# Reading a minibinder interface on Cas2

A glutamine on one of the target's strands is a meeting point for this interface, with aromatic, polar and aliphatic binder side chains gathered around it. The target is the bacterial CRISPR-associated endoribonuclease Cas2, and its designed partner is an 89-residue minibinder.

Target sequence: MSNFSRYVIAYDISNQRERNRVSKVLSGYGFRVQKSVFECSLSASGKAKLEEELEKLNLQSGFLQIYHLNKQAKRCEIGTAPPSPDSGYAFIV

Starting design: MSRKEEVLEAAKEMLKRMGVNVPEKEVEKVVDKLEEKAKSSKYAQVNMKTSKGTMYMSLEKLDDGSVKLVIIFDENGNVAFGTARLPPQ

Predicted complex (target, then binder):
Amino acid sequence: MSNFSRYVIAYDISNQRERNRVSKVLSGYGFRVQKSVFECSLSASGKAKLEEELEKLNLQSGFLQIYHLNKQAKRCEIGTAPPSPDSGYAFIV
Amino acid sequence: MSRKEEVLEAAKEMLKRMGVNVPEKEVEKVVDKLEEKAKSSKYAQVNMKTSKGTMYMSLEKLDDGSVKLVIIFDENGNVAFGTARLPPQ
């Protein structure tokens, strides 16, 4: 669809409850690349809604970084692991 | 080759494919720090400043002995992203 941008989100949060809350929010928007890393394809409104939900968590034990991947950003993948449903092509829809 | 050396070589190759030109000595420092944290955990991550930008790197040891490596490099808003899975030794 038009007007979607790619994002990678990495977090470093020490409290397990807070980590689980972040993971649950992010799972509604994208897919897990690694334990504390997600990839999302979001419209401007989708990104704003995600940011609002994350701010509502009021994280106290760490931080989260949202990285905007421009169109030039290359995805390097060495030794793929196809069995993970979290690594599928979520951006198509 | 040691597992640490394999991780370092993979990181260098990932950065090359990502178009990131960070001196290899600086990549070694990031991998060294990451490996220190991975001694006591199956998942480790670091976020370190380099001469060219900031480098996030994370490492996850999987049950089959494979290792997943993620690099996110941010050079003044120009972001590069790479993943790798190293097979068991």
């Amino acid at each position: 669809m038009s007007n979607f941008s790619r994002y990678v989100i990495a977090y470093d949060i020490s409290n397990q409850r807070e980590r689980n809350r972040v993971s649950k929010v992010l799972s509604g928007y994208g897919f897990r690349v690694q334990k504390s890393v997600f990839e999302c394809s979001l419209s401007a409104s989708g990104k704003a809604k995600l940011e609002e939900e994350l701010e509502k968590l009021n994280l106290q034990s760490g931080f989260l970084q949202i990285y905007h991947l421009n169109k030039q950003a290359k995805r390097c993948e060495i030794g793929t692991a196809p069995p993970s449903p979290d690594s599928g092509y979520a951006f198509i829809v | 080759m040691s597992r640490k050396e394999e991780v370092l070589e993979a990181a260098k190759e990932m950065l090359k494919r990502m178009g990131v030109n960070v001196p290899e000595k600086e990549v070694e420092k990031v991998v060294d720090k990451l490996e220190e944290k991975a001694k006591s955990s199956k998942y480790a991550q670091v976020n370190m400043k380099t001469s060219k930008g900031t480098m996030y790197m994370s490492l996850e040891k999987l049950d089959d002995g494979s290792v997943k490596l993620v690099i996110i490099f941010d050079e003044n808003g120009n972001v590069a992203f790479g993943t790798a899975r190293l097979p068991p030794q």

The binder's sheet covers that glutamine, Gln34, and a hydrophobic patch containing the target's Val8, Tyr67 and Leu69. Its fourth strand pairs with the target strand carrying Cys76 and Ile78, and its first helix rests against those residues. All structures, and all verdicts on whether binding rises, falls or holds steady, are computed rather than measured. Each variant is built on the best design so far and compared with it.

## 1. I72F

Does I72F help or hurt binding to Cas2?

Prediction: It hurts badly. Ile72, on the binder's third strand, nestles against the target's Val8 and Tyr67. With phenylalanine there, no reliable bound arrangement emerges. The rigid ring may be too bulky, though there are no new contacts to inspect.

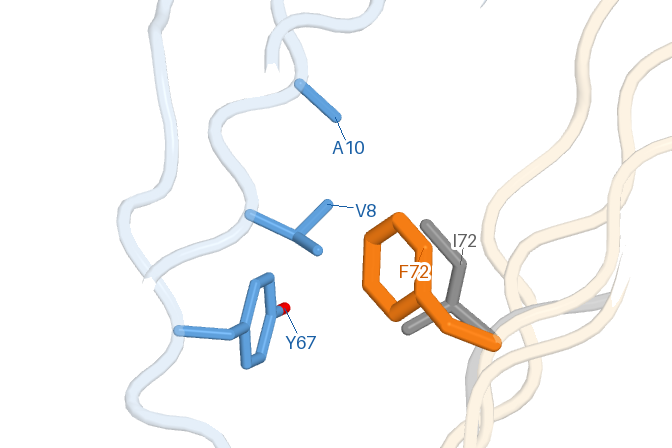
I72F, with the old side chain in gray, the new one in orange, and target residues Val8, Ala10 and Tyr67 in blue. Each close-up shows one of several predicted models, with close polar atoms joined by dashes; the text follows the consensus of the predictions, so the two can differ.

## 2. A84R

How does A84R compare with the starting design?

Prediction: It probably underperforms. On the binder's fourth strand, alanine and arginine both touch the target's Ile78, while a backbone hydrogen bond to target Gln34 passes from binder Ser58 to Lys68. A long, charged side chain may be awkward beside isoleucine, but the contacts show no clear cause.

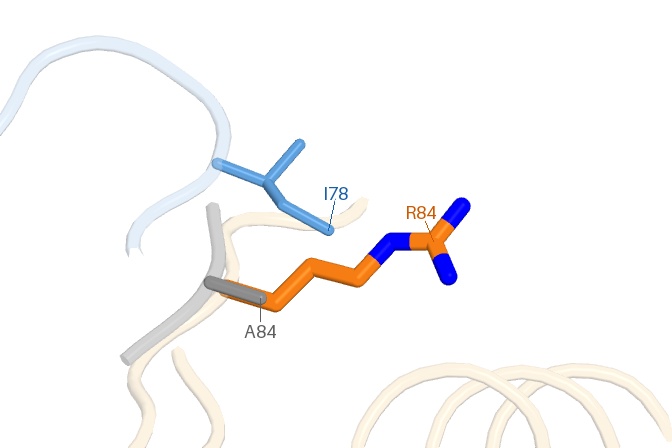
A84R beside target Ile78.

## 3. M14F

True or false: would M14F boost affinity?

Prediction: False; affinity goes down. Met14, in the binder's first helix, lies against the target's Cys76 and Ile78. Phenylalanine meets target Phe91 instead, and binder Asp74 leaves target Tyr67. Flexible methionine plausibly follows the target strand more closely than a ring can.

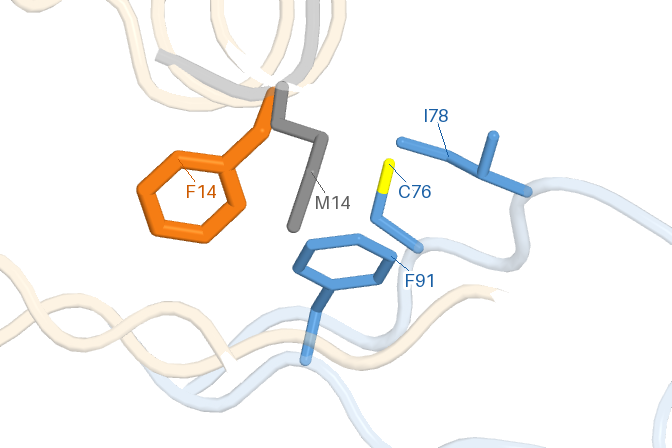
M14F with target Cys76, Ile78 and Phe91.

## 4. M18F+A84T

Is there any binding benefit from M18F+A84T?

Prediction: None; the pair is a liability. In the binder's helix, Phe18 settles against target Cys76, which Met18 only grazes. On the fourth strand, Thr84 keeps alanine's contact with target Ile78. These contacts do not explain the decline, and neither substitution can be blamed alone.

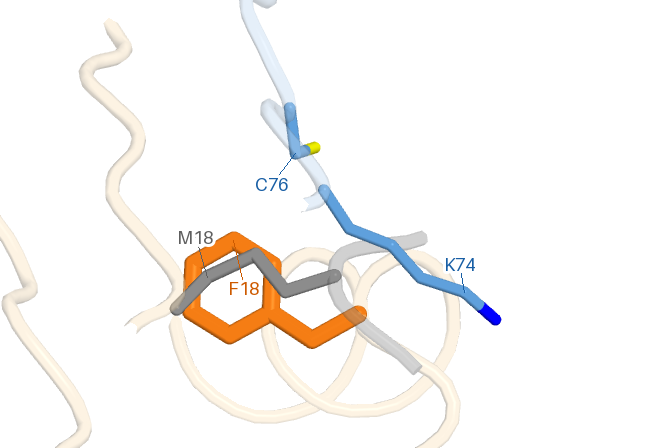
M18F with target Lys74 and Cys76.

## 5. Y43V

Is binding helped or hurt by Y43V?

Prediction: It is hurt. Tyr43, on the binder's first strand, spans the target's Gln34, Lys35 and Ser36 and hydrogen-bonds to the Ser36 backbone. Valine reaches only Lys35. Covering this loop seems to take more length than valine offers, and perhaps a hydroxyl too.

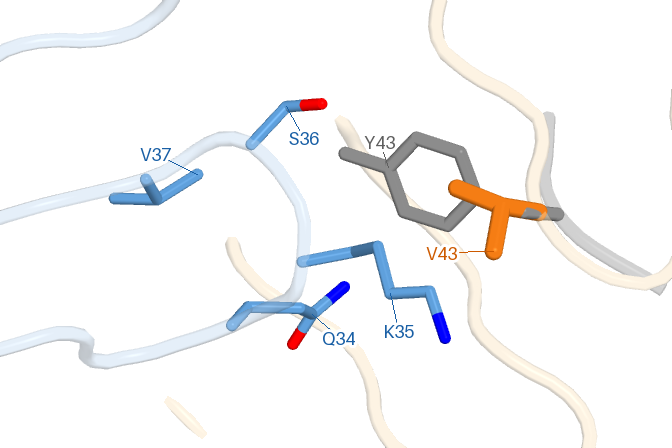
Y43V with target Gln34, Lys35, Ser36 and Val37.

## 6. Y56W+F81Y

How does Y56W+F81Y fare against the starting design?

Prediction: It probably outperforms it, and both substitutions are carried forward. On the binder's second strand, Trp56 keeps target Ala10 and trades Val37 for Tyr11 and Phe63. On the fourth, Tyr81 retains phenylalanine's packing against target Val8 and Leu69, gives up Val33, and adds Arg75, a hydrogen bond to Glu39 and backbone pairing with Lys74.

The broader indole and the hydroxyl facing a carboxylate are both plausible gains, but their contributions cannot be separated.

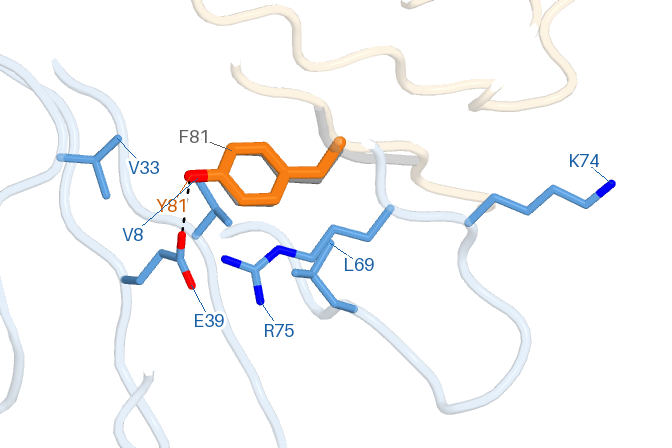
F81Y among target Val8, Val33, Glu39, Leu69, Lys74 and Arg75.

## 7. Y81T

Is it true that Y81T would raise affinity?

Prediction: False; affinity falls steeply. The binder's Thr81 preserves backbone pairing with target Lys74 and Cys76, but loses all of tyrosine's side-chain contacts, including the bond to target Glu39. A hydroxyl apparently achieves little without a ring to extend its reach and fill the space.

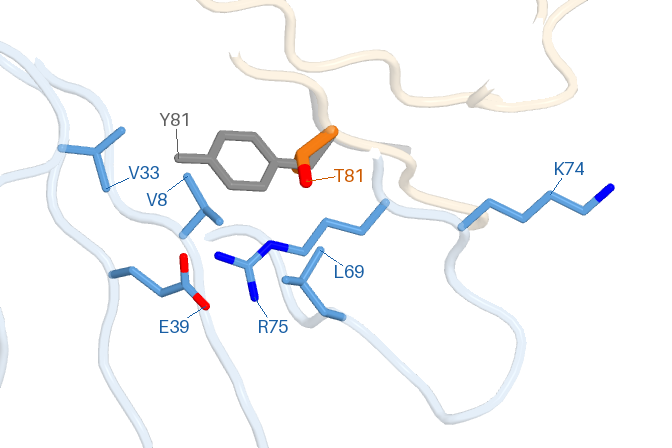
Y81T among target Val8, Val33, Glu39, Leu69, Lys74 and Arg75.

## 8. Y81V

Does Y81V bring any binding benefit?

Prediction: No, it is a setback. The binder's Val81 holds the backbone pairing and touches target Leu69, but misses Val8, Glu39 and Arg75. That remnant of hydrophobic packing may explain why valine costs less than threonine.

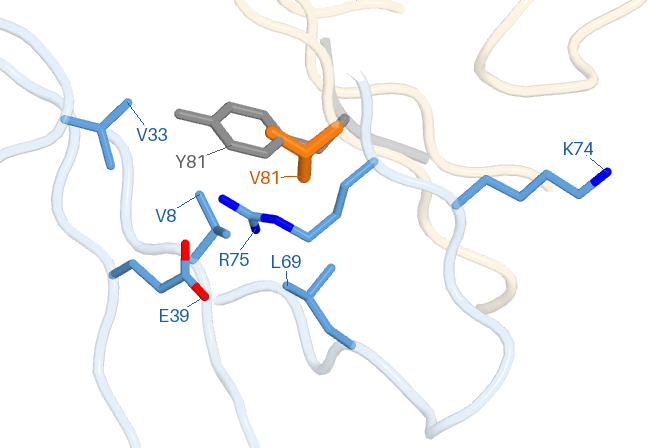
Y81V among target Val8, Val33, Glu39, Leu69, Lys74 and Arg75.

## 9. A84L

Will A84L help binding or hurt it?

Prediction: It hurts. Leucine touches target Ile78, as alanine already does, while the binder's Tyr81 loses its backbone bond to target Lys74 and Trp56 parts from target Phe63. Extra bulk here may disturb the paired strands even when it is hydrophobic.

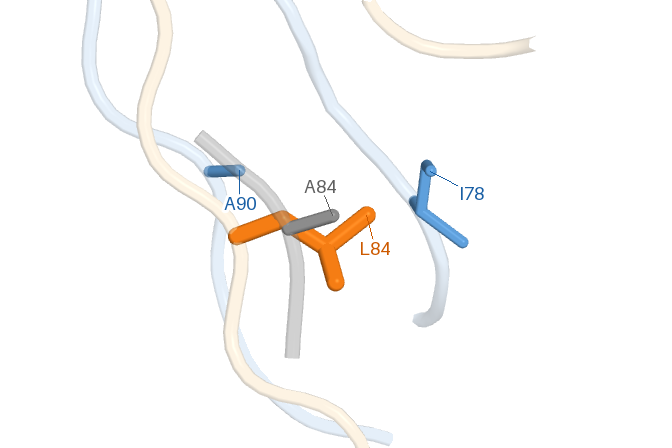
A84L with target Ile78 and Ala90.

## 10. E60V

How does E60V compare with the best design so far?

Prediction: It probably falls far short. Glu60, on the binder's second strand, leans on target Gln34 and hydrogen-bonds to the Lys35 backbone. Valine keeps the packing but cannot form that bond, and binder Gln45 also loses target Asp12. The glutamate may anchor this side of the sheet.

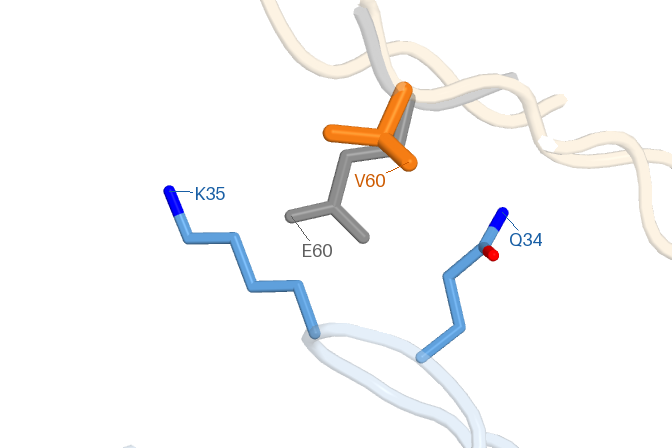
E60V with target Gln34 and Lys35.

## 11. A84V

True or false: would A84V strengthen binding?

Prediction: False; binding weakens. The binder shifts, and its Val84 lacks alanine's steady contact with target Ile78. Binder Tyr81 loses target Arg75 and its backbone bond to Cys76. Although valine generally suits strands, this spot seems to have little room beyond a methyl group.

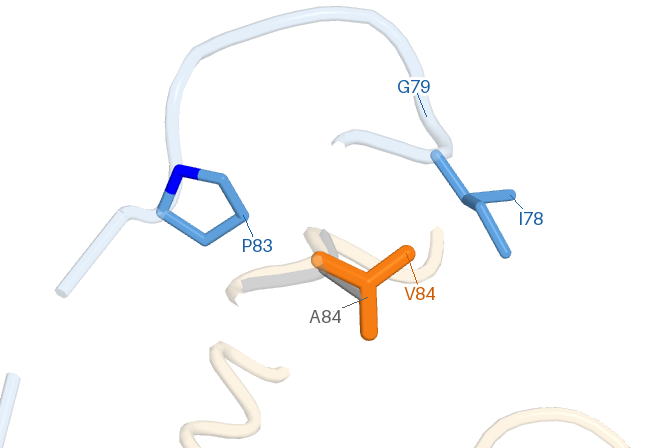
A84V with target Ile78, Gly79 and Pro83, the old binder laid onto the new pose.

## 12. I72A

Is anything gained in binding from I72A?

Prediction: Nothing; it is a severe liability. Trimming the binder's Ile72, which rests on target Val8 and Tyr67, leaves no dependable model of the complex. Since phenylalanine does the same, the patch probably needs a hydrophobic side chain of closely matched size and shape.

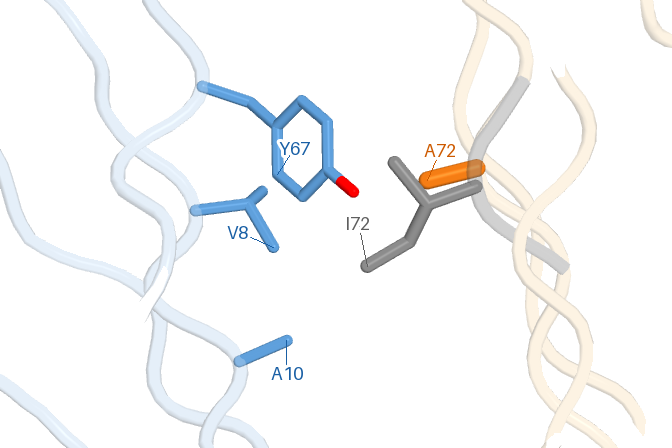
I72A with target Val8, Ala10 and Tyr67.

## 13. R17K+Q45R

Does R17K+Q45R help or hurt binding?

Prediction: It hurts. On the binder's first strand, Arg45 replaces glutamine's hydrogen bond to target Asp12 with a salt bridge. In the helix, Lys17 keeps target Cys76 but loses Ile78. Either substitution could be responsible, so a new charge pair is no guarantee of a better design.

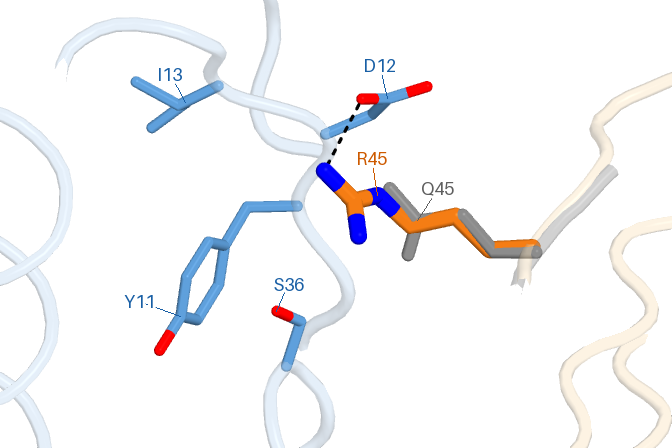
Q45R with target Tyr11, Asp12, Ile13 and Ser36.

## 14. M18F

How does M18F alone measure up to the best design so far?

Prediction: It probably does better, and it is kept. The binder's Phe18 presses against target Lys74 and Cys76, which methionine merely brushes. Binder Val79 gains a backbone bond to Lys74, and Ala80 now touches it too, suggesting that the ring steadies the strand pairing.

This casts suspicion on A84T in variant 4, although the surrounding design has since changed.

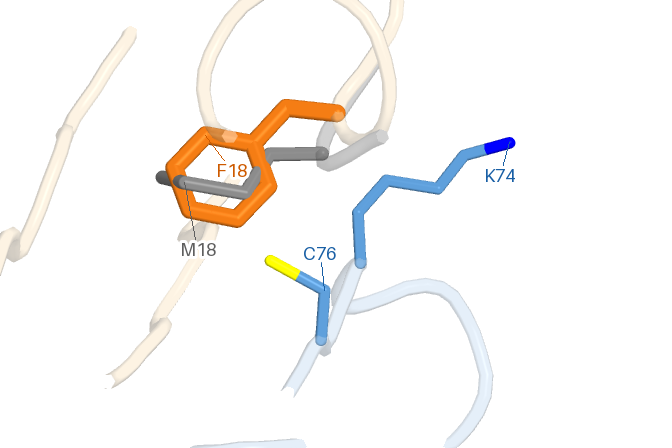
M18F beside target Lys74 and Cys76.

## 15. K68L

True or false: would K68L increase affinity?

Prediction: True, affinity goes up, and the substitution is carried forward. On the binder's third strand, leucine gives up lysine's hydrogen bond to the target's Val33 backbone but lies against both Val33 and Gln34. Binder Glu60 also recovers its bond to the target's Lys35 backbone, lost in the previous variant. A compact nonpolar side chain may fit here better than a flexible, charged one.

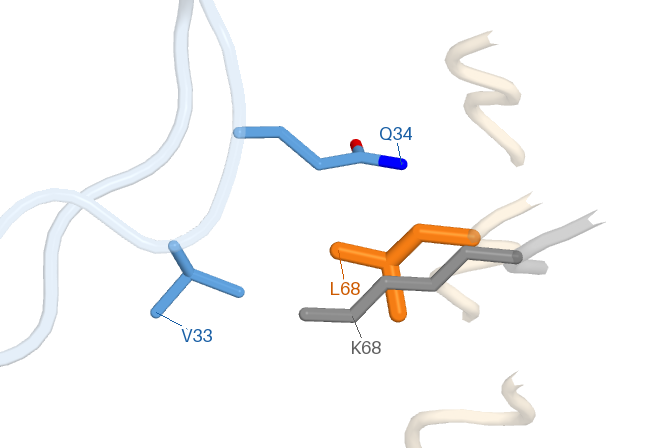
K68L with target Val33 and Gln34.

## 16. F18Y+V70L

Does binding benefit from F18Y+V70L?

Prediction: No, the pair is a major liability. On the binder's third strand, Leu70 adds target Val37 to valine's contact with Gln34. Binder Tyr18, however, loses target Lys74 and only skims Cys76, and backbone bonds to target Gln34 and Lys74 disappear. A poorly accommodated hydroxyl, crowding by leucine, or both could be at fault.

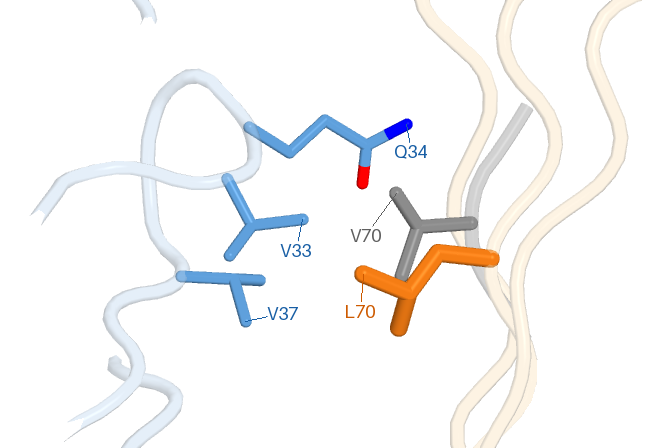
V70L with target Val33, Gln34 and Val37.

## 17. Q45I

Does Q45I hurt or help the binder's hold on Cas2?

Prediction: It helps, and it is kept. Isoleucine forfeits glutamine's hydrogen bonds to target Asp12 and the Tyr11 backbone, yet stays against Asp12. Binder Tyr43 gains hydrogen bonds to target Gln34 and the Ser36 backbone, and binder Trp56 reaches Asp12. Isoleucine favors strands, so it may work by positioning its neighbors.

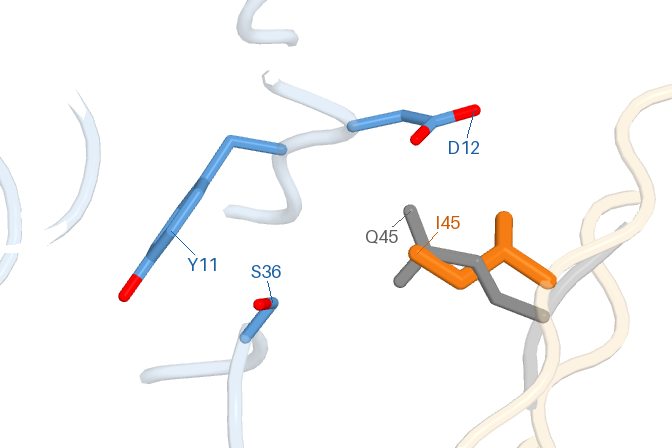
Q45I with target Tyr11, Asp12 and Ser36.

## 18. M14R+E60D

How does M14R+E60D stand against the best design so far?

Prediction: It probably underperforms by a wide margin. The binder shifts, its Arg14 finds no lasting contact, and its Glu13 and Arg17 come away from target Ile78. Binder Asp60, shorter than glutamate, scarcely reaches target Gln34 and loses the bond to the Lys35 backbone. Both the new charge at a hydrophobic contact and the reduced reach may contribute.

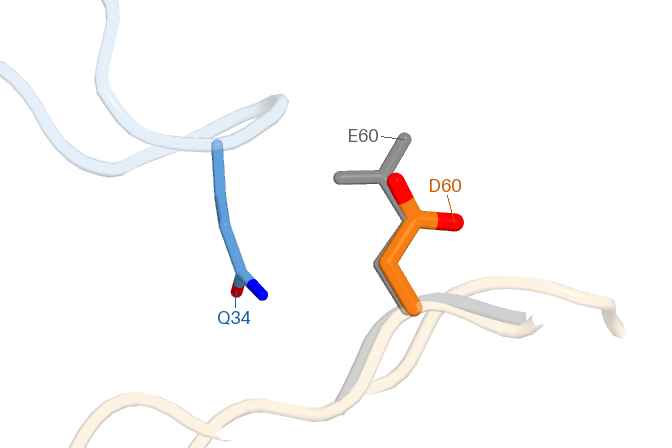
E60D beside target Gln34, the old binder laid onto the new pose.

## The resulting design

The best design overall is variant 17, carrying M18F+Q45I+Y56W+K68L+F81Y. It is predicted to bind far better than the starting design, and its interface is modelled with confidence.

Final sequence: MSRKEEVLEAAKEMLKRFGVNVPEKEVEKVVDKLEEKAKSSKYAIVNMKTSKGTMWMSLEKLDDGSVLLVIIFDENGNVAYGTARLPPQ

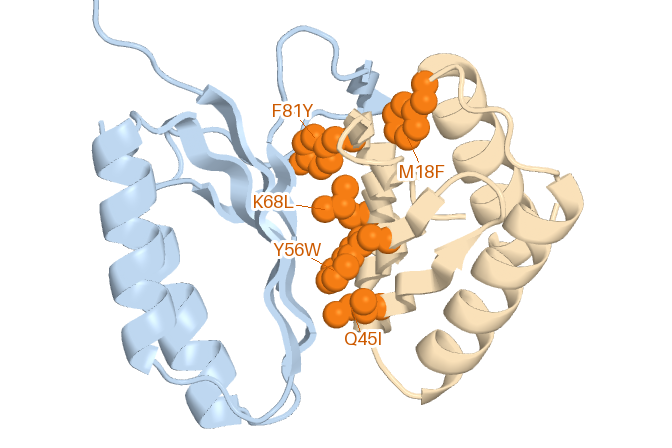
The final complex, with the target pale blue, the binder pale orange and side chains that differ from the start as orange spheres.

## What Cas2 wants from a binder

The predictions favor a binder whose fourth strand pairs with the target's Lys74, Cys76 and Ile78, backed by hydrophobic Met14 and Phe18 in the helix. Binder position 84 does best as alanine: every variant with something larger there fares worse.

Over the target's Val8 patch, they favor a medium-sized, branched Ile72 and an aromatic Tyr81 whose hydroxyl reaches target Glu39. Binder Trp56 covers target Ala10 through Asp12, though its own contribution is untested.

Around target Gln34 and the following loop, they favor the binder's Tyr43 and Glu60, both long enough to hydrogen-bond to the target backbone, with nonpolar Leu68 alongside and Ile45 against target Asp12. They argue against resizing binder position 72, replacing its residues 43, 60 or 81 with small side chains, or putting a ring at 14. A new contact is best judged together with whatever the rest of the interface gains or loses.